The site on this target, a MarR-type helix-turn-helix protein from Alphaproteobacteria, posed a problem of mixed chemistry. Its largely helical surface placed nonpolar side chains, which favor burial, among arginines, histidines and hydroxyl groups, which need water or a polar partner. A binder had to cover the first kind without stranding the second.

Target sequence: MAGEDLSPTQYAALATILRYGEVSQNHLGRLTAMDPSTISIVVRKLLKQGLIKRSNSDTDQRLTIITLTDAGAHYTLERLERSMEVGQRLLSPLSPEEQATLLELLHRIGSED

Starting minibinder, 85 residues: NPKRRRIRRLFATAKIFFGLALAVGIFTVRRVARLKREGKITEKQAREMHDEGYHGVLPFVYQGQMYRIEAVEAAEKLEAEEAAQ

Predicted starting complex, target first:
């Protein structure tokens, strides 16, 4: 879809880092449901693109700490803003009540309870 | 077990949003391909439609991720509580 830019998975990782401010690489993996090899690959790609930076924790040198660069923060926020505008247009044919009903119906279909 | 039920619902809700993201992506790709084949759009218009579709995918990815974060946080808290007992 937008494979020439970041994948949805890579965007989810950036959004998570934005929410946390800083996060360990292992915790980021858990928050995004990526196993250690997958999160390592994603982090390397985001580092290469200049969107995140990596350092060691001052209190535990074994922890890899991930933060957004200025470029990463701007990239994530710009796409969040644009995505909210597009999302509103996609749902605009539906009334607020219809939107709530759609969510309920989809939750029931997707539930594994 | 109410805490575990809530955690399962949060994960299930995240899955729904990720499924919606996938559906929007597939629908976009198929619609653009059809319109190109029918000669109704230029290559430039196709790229613009793909870009708009990508940004239509992101709200669902974002919501799914927020639900998944909440689920993971709740699960980690519960595990810590049980380990302290």
């Amino acid at each position: 879809m937008a494979g020439e830019d970041l994948s949805p998975t890579q965007y989810a990782a950036l959004a998570t880092i934005l929410r946390y401010g800083e996060v360990s690489q292992n915790h980021l993996g858990r928050l995004t449901a990526m196993d250690p090899s997958t999160i390592s690959i994603v982090v390397r790609k985001l580092l290469k693109q200049g969107l995140i930076k990596r350092s060691n924790s001052d209190t535990d040198q074994r922890l890899t700490i991930i933060t957004l660069t200025d470029a990463g923060a701007h990239y994530t926020l710009e796409r969040l803003e644009r995505s909210m505008e597009v999302g509103q247009r996609l749902l605009s044919p539906l009334s607020p009540e219809e939107q709530a009903t759609l969510l309920e119906l989809l939750h029931r279909i997707g539930s594994e309870d | 077990n109410p805490k575990r039920r809530r955690i399962r619902r949060l994960f299930a809700t995240a899955k729904i949003f990720f499924g919606l993201a996938l559906a929007v992506g597939i629908f976009t790709v198929r619609r653009v391909a059809r319109l190109k084949r029918e000669g109704k759009i230029t290559e430039k218009q196709a790229r613009e439609m793909h870009d708009e579709g990508y940004h239509g995918v992101l709200p669902f990815v974002y919501q799914g991720q927020m639900y998944r974060i909440e689920a993971v946080e709740a699960a980690e808290k519960l595990e810590a509580e049980e380990a302290a007992q």

All structures and binding outcomes described here were computed, and none was measured in an experiment.

The starting binder engaged the target mainly through its second helix, from E52 to E76, while L20 in its first helix rested against target L106. Each round applied one replacement or a pair to the parent, the best design up to that point.

## Round 1: T13V

T13V changed a first-helix threonine that only grazed target H107. The replacement was expected to improve binding, and the variant became the parent. V13 packed against target I109, while binder R9 gained contact with target I109 and E112, including a hydrogen bond to the E112 backbone. Binder L20 lost target L106. Exchanging a hydroxyl for a methyl probably suited the nonpolar isoleucine neighbor.

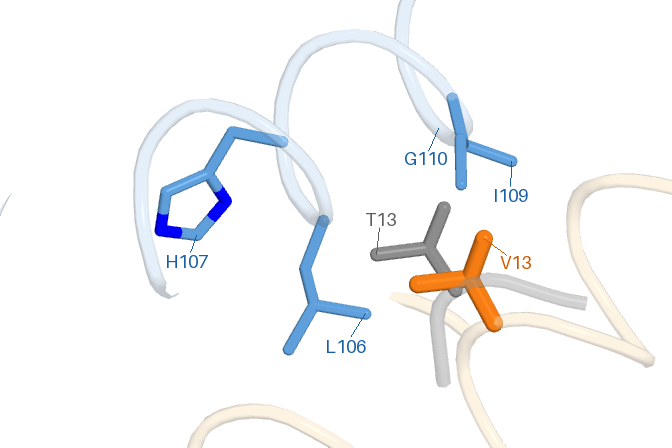
T13V with target L106, H107, I109 and G110, showing the old side chain in gray, the new one in orange and the target residues in blue. Here and below, any dashes link polar atoms that lie close in one sampled model; the text goes by what most predictions agree on, which may be fewer bonds.

## Round 2: H55Q+R68M

Both replacements fell in the second helix. H55 had packed against and hydrogen-bonded to target R82, and R68 had bonded to the backbone of target T32 while lying against T32 and A33. In the modelled complex, the pair sharply reduced affinity. No reliable binding arrangement emerged. Methionine cannot donate arginine's hydrogen bond, and glutamine lacks histidine's ring, so either change may have contributed.

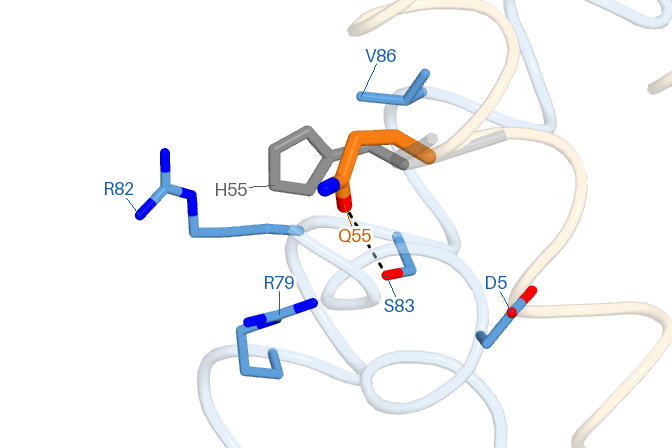
H55Q with target D5, R79, R82, S83 and V86.

## Round 3: E76Q

E76Q removed the charge from a glutamate late in the second helix, which had made a hydrogen bond to target H27 and a salt bridge with target R30. Predicted binding after E76Q was weaker. Q76 scarcely reached either partner. Binder R68 also lost target A33, although binder M66 and I69 gained target R19 and Y20, respectively. Because glutamine is nearly the same size as glutamate, the missing negative charge was the likely cause.

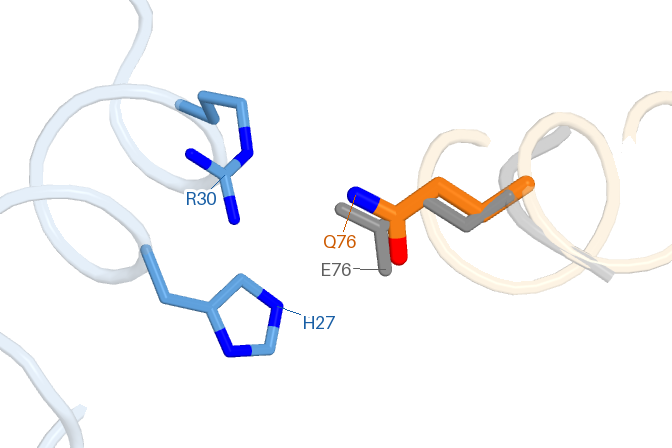
E76Q with target H27 and R30.

## Round 4: E73Y+E76S

This pair replaced glutamates about a helical turn apart. E73 had formed a salt bridge with target R19 and a hydrogen bond to target Y20, while E76 had held target H27 and R30. Computed affinity showed a steep decline from the parent. The variant could not be placed on the target with confidence. Removing both carboxylates plausibly left this basic patch without partners, though the cost of each was not separated.

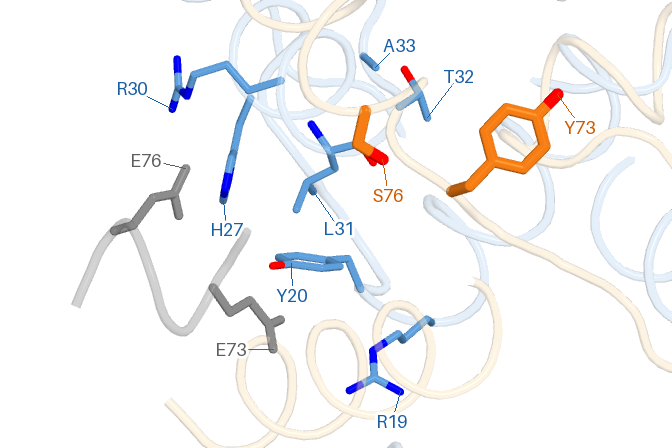
E73Y+E76S laid onto the parent's pose, with target residues including R19, Y20, H27 and R30.

## Round 5: R6K+Q65E

R6, in the first helix, had formed a salt bridge with target D113. Q65, in the second, had sat against target A12 and T32, hydrogen-bonding to T16 and the backbone of L31. R6K+Q65E was expected to weaken binding greatly. The resulting complex was too uncertain to assign contacts. Lysine preserves a positive charge, whereas glutamate loses the amide donor that a backbone carbonyl would need. This made Q65E the more likely cause, but it was not tested alone.

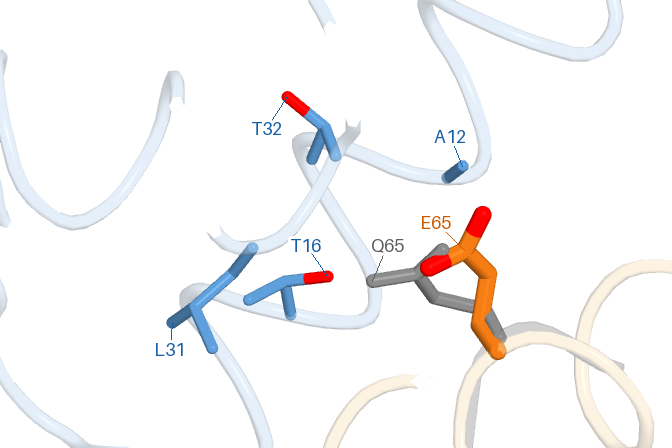
Q65E with target A12, T16, L31 and T32.

## Round 6: V24K+E76L

V24K altered a first-helix valine at the fringe of target L90, and E76L removed the partner of target H27 and R30. For the modelled complex, this was a strongly affinity-reducing change. The binder's position was left unresolved. A charge beside a leucine and a hydrocarbon beside an arginine could both have been poor matches.

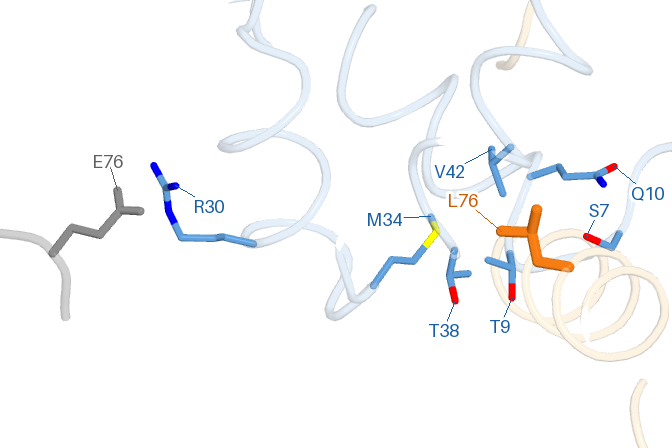
E76L, with the variant laid onto the parent's pose, among target residues including Q10, R30, M34 and T38.

## Round 7: Y62R+Q65N

In the middle of the binding helix, Y62 had rested on target A15 and L80. Q65 had touched target A12 and T32 and bonded to T16 and the L31 backbone. Predicted binding after Y62R+Q65N was far weaker. No dependable geometry was obtained. Arginine may have brought charge onto a nonpolar surface, and the shorter asparagine may have fallen short of glutamine's partners.

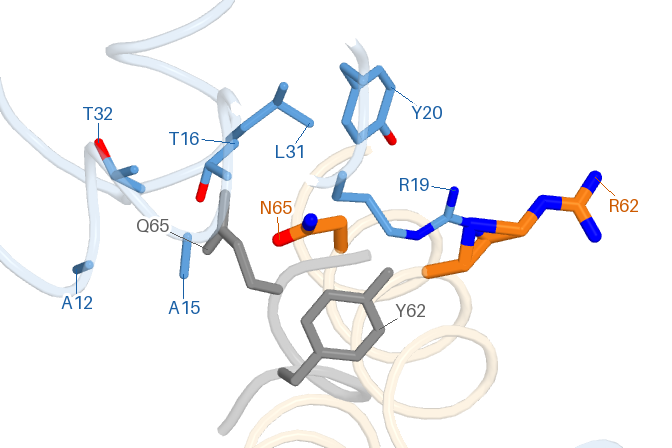
Y62R+Q65N with target residues including A12, A15, T16, L31 and T32.

## Round 8: M66R

M66R replaced a second-helix methionine that had lain against target A15. The affinity prediction was a large decline from the parent. The new contacts could not be established. Arginine probably fitted poorly because alanine offers no compensation for burying a charge, and nearby target R19 could have repelled it.

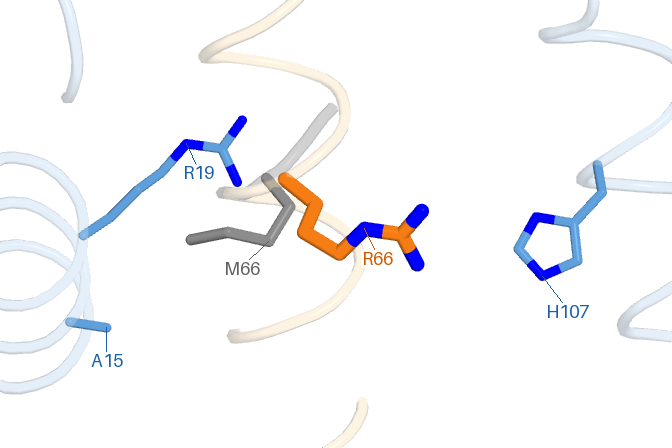
M66R with target A15, R19 and H107.

## Round 9: I16V+E76D

Each replacement removed one carbon, from first-helix I16, which had touched target L106, and from E76, which had engaged target H27 and R30. The pair was expected to weaken binding. V16 kept L106 and D76 kept the R30 salt bridge, but the H27 hydrogen bond disappeared, as did the bridge from binder E73 to target R19. Binder M66 gained target R19, and binder I69 gained target Y20. The contacts suggested that reach mattered alongside charge at position 76, although a cost from I16V could not be excluded.

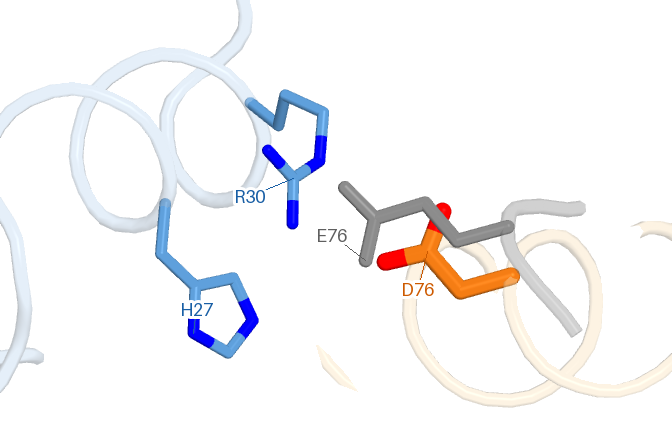
E76D with target H27 and R30.

## Round 10: I69F

I69F enlarged a second-helix residue nestled among target T16, R19 and L31. In complex with the target, the variant was computed to lose much of its affinity. It yielded no trustworthy bound structure. Both side chains are hydrophobic, so the likely difficulty was shape, with a rigid ring crowding a space that had accommodated isoleucine.

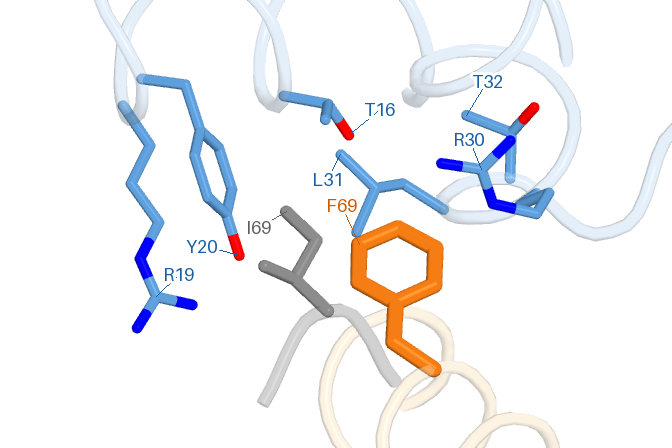
I69F with target residues including T16, R19, Y20 and L31.

## Round 11: E76V

E76V put a short, branched hydrocarbon where glutamate had bonded to target H27 and R30. Modelled binding afterward was weaker. V76 made no persistent target contact, and binder E73 lost its salt bridge with target R19, while binder I69 picked up target Y20. As with glutamine, the result pointed to the value of a carboxylate here.

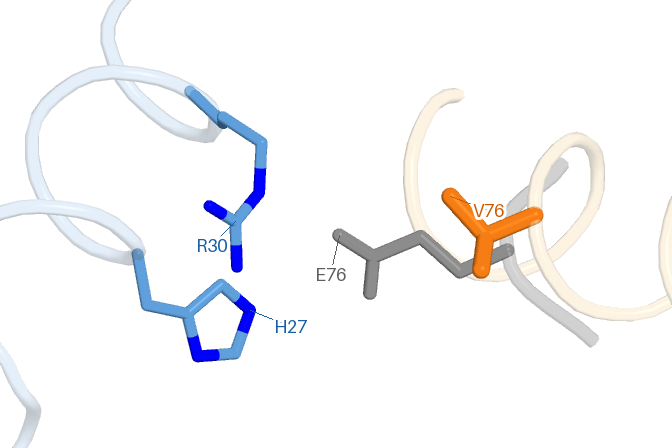
E76V with target H27 and R30.

## Round 12: E52F+L58M

Earlier in the second helix, E52 had packed against target V86, and L58 against target Y11 and S83. Predicted affinity for E52F+L58M declined from that of the parent. F52 touched target V86 and R89, while M58 kept Y11 but exchanged S83 for target P8. The salt bridge between binder E73 and target R19 was lost. These contacts did not clearly explain the decline or assign it to either replacement.

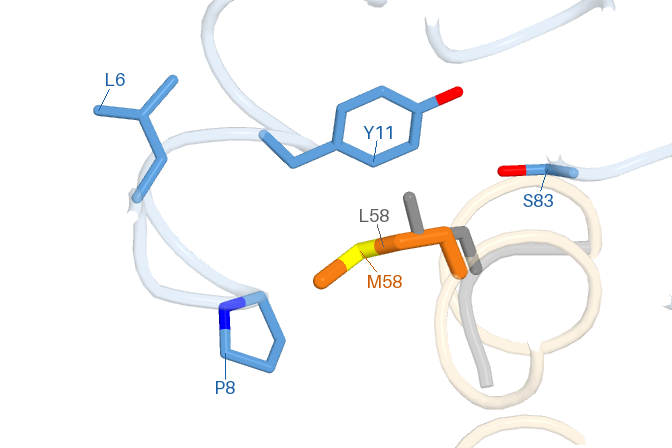
L58M with target L6, P8, Y11 and S83.

## Round 13: H50F+P59F

Phenylalanine replaced both H50, which had no consistent target contact, and P59, which had touched only target S83. H50F+P59F was expected to improve binding greatly, and both joined T13V in the new parent.

F50 still made no lasting contact, whereas F59 spread across target S83, M84, G87 and L91. Binder D51 gained a salt bridge with target R82, and binder Y62 and I69 reached target M84 and Y20, respectively. Binder R9 lost its contacts with target I109 and E112. The ring at 59 probably filled space over the glycine, which has no side chain, and removing proline may also have steadied the second helix. The contacts thus pointed toward P59F, but no variant separated it from H50F.

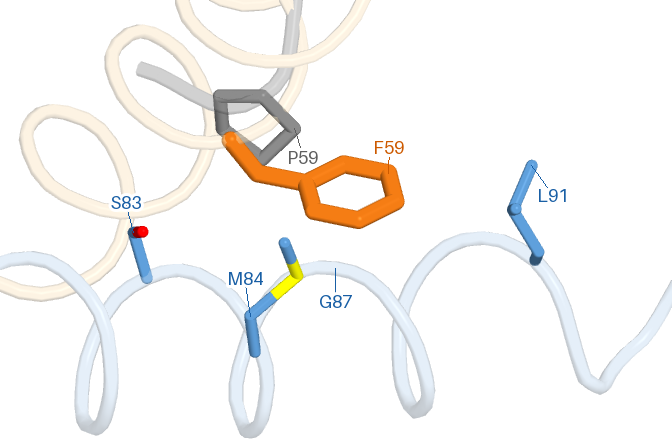
P59F with target S83, M84, G87 and L91.

## Round 14: D51E

D51E lengthened the second-helix aspartate that now paired with target R82. In the modelled complex, the change was roughly affinity-neutral, and the parent was retained. E51 held no stable contact with the target. The salt bridge had probably contributed little, as is common for ion pairs open to water.

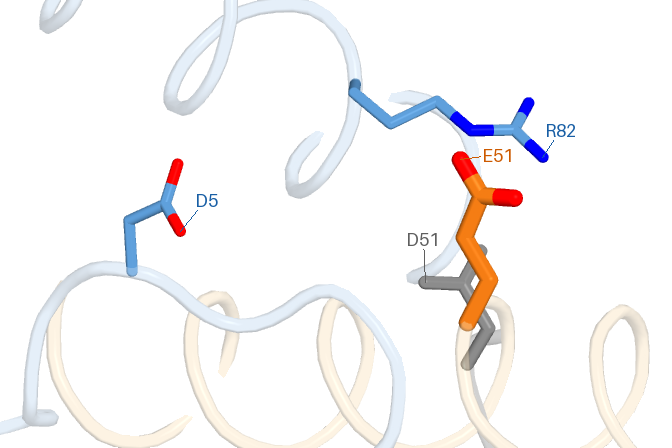
D51E with target D5 and R82.

## Round 15: A12N+H55Y

The binder's A12, in the first helix, had just brushed target S111, and H55 had lain against target R82, S83 and V86. Predicted binding after A12N+H55Y was about the same, so neither replacement was kept. N12 packed against target G110 and bonded to its backbone, while Y55 added target R79 to the histidine's contacts. Binder F17 gained target L106, and binder I69 lost target Y20. The added contacts may only have offset that loss and the cost of taking polar groups out of water.

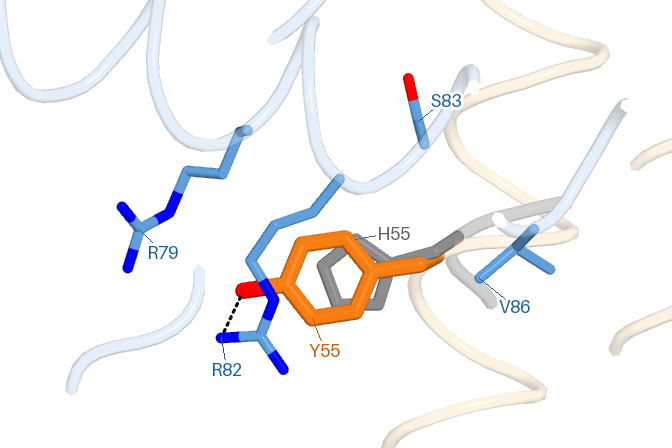
H55Y with target R79, R82, S83 and V86.

## Round 16: R68T

R68T shortened the arginine that had covered target T32 and A33 and hydrogen-bonded to the T32 backbone. The computed affinity marked a decline from the parent. T68 only skimmed target L31, T32 and A33, and binder I69 lost target T16. New first-helix contacts, from R9 to target G110 and from V13 and F17 to target L106, did not compensate. Threonine was probably too short to reproduce arginine's bond and packing.

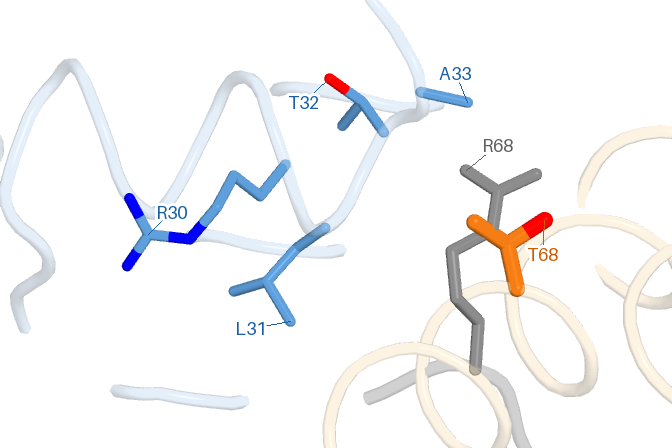
R68T with target R30, L31, T32 and A33.

## The final design and the target's preferences

The best design carried T13V+H50F+P59F. It was predicted to bind far better than the starting minibinder, and its interface was modelled with confidence.

Final sequence: NPKRRRIRRLFAVAKIFFGLALAVGIFTVRRVARLKREGKITEKQAREMFDEGYHGVLFFVYQGQMYRIEAVEAAEKLEAEEAAQ

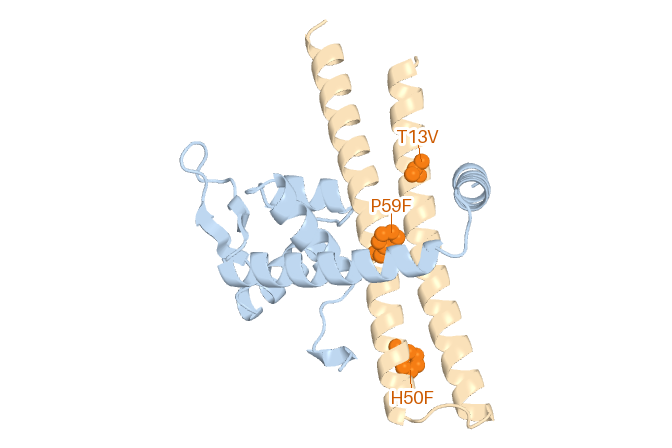
The whole final complex, with the target in pale blue, the binder in pale orange and the side chains changed by T13V+H50F+P59F as orange spheres.

The predictions favored a binder whose second helix carried most of the interface, with nonpolar side chains sized to their surroundings. These included an aromatic ring at 59 over target M84, G87 and L91, tested only together with F50, and tyrosine at 62 against target A15, L80 and M84. Uncharged methionine was preferred at 66 and isoleucine at 69, with binder Y54, L58, V61 and V72 extending the contact surface. On the first helix, valine was favored over threonine at 13, and I16 and F17 covered target L106 and L103.

The favored polar residues combined the appropriate group with enough reach: glutamate at 76 for target H27 and R30, and arginine at 68 for the backbone of target T32. Glutamine at 65 and glutamate at 73 also appeared worth keeping, although that evidence came from paired replacements. Positions 51 and 55 tolerated glutamate and tyrosine, respectively, without evident benefit. The predictions argued against a positive charge at 66, a bulky ring at 69, a short side chain at 68 and a neutral one at 76, and against assuming that added contacts alone would strengthen binding.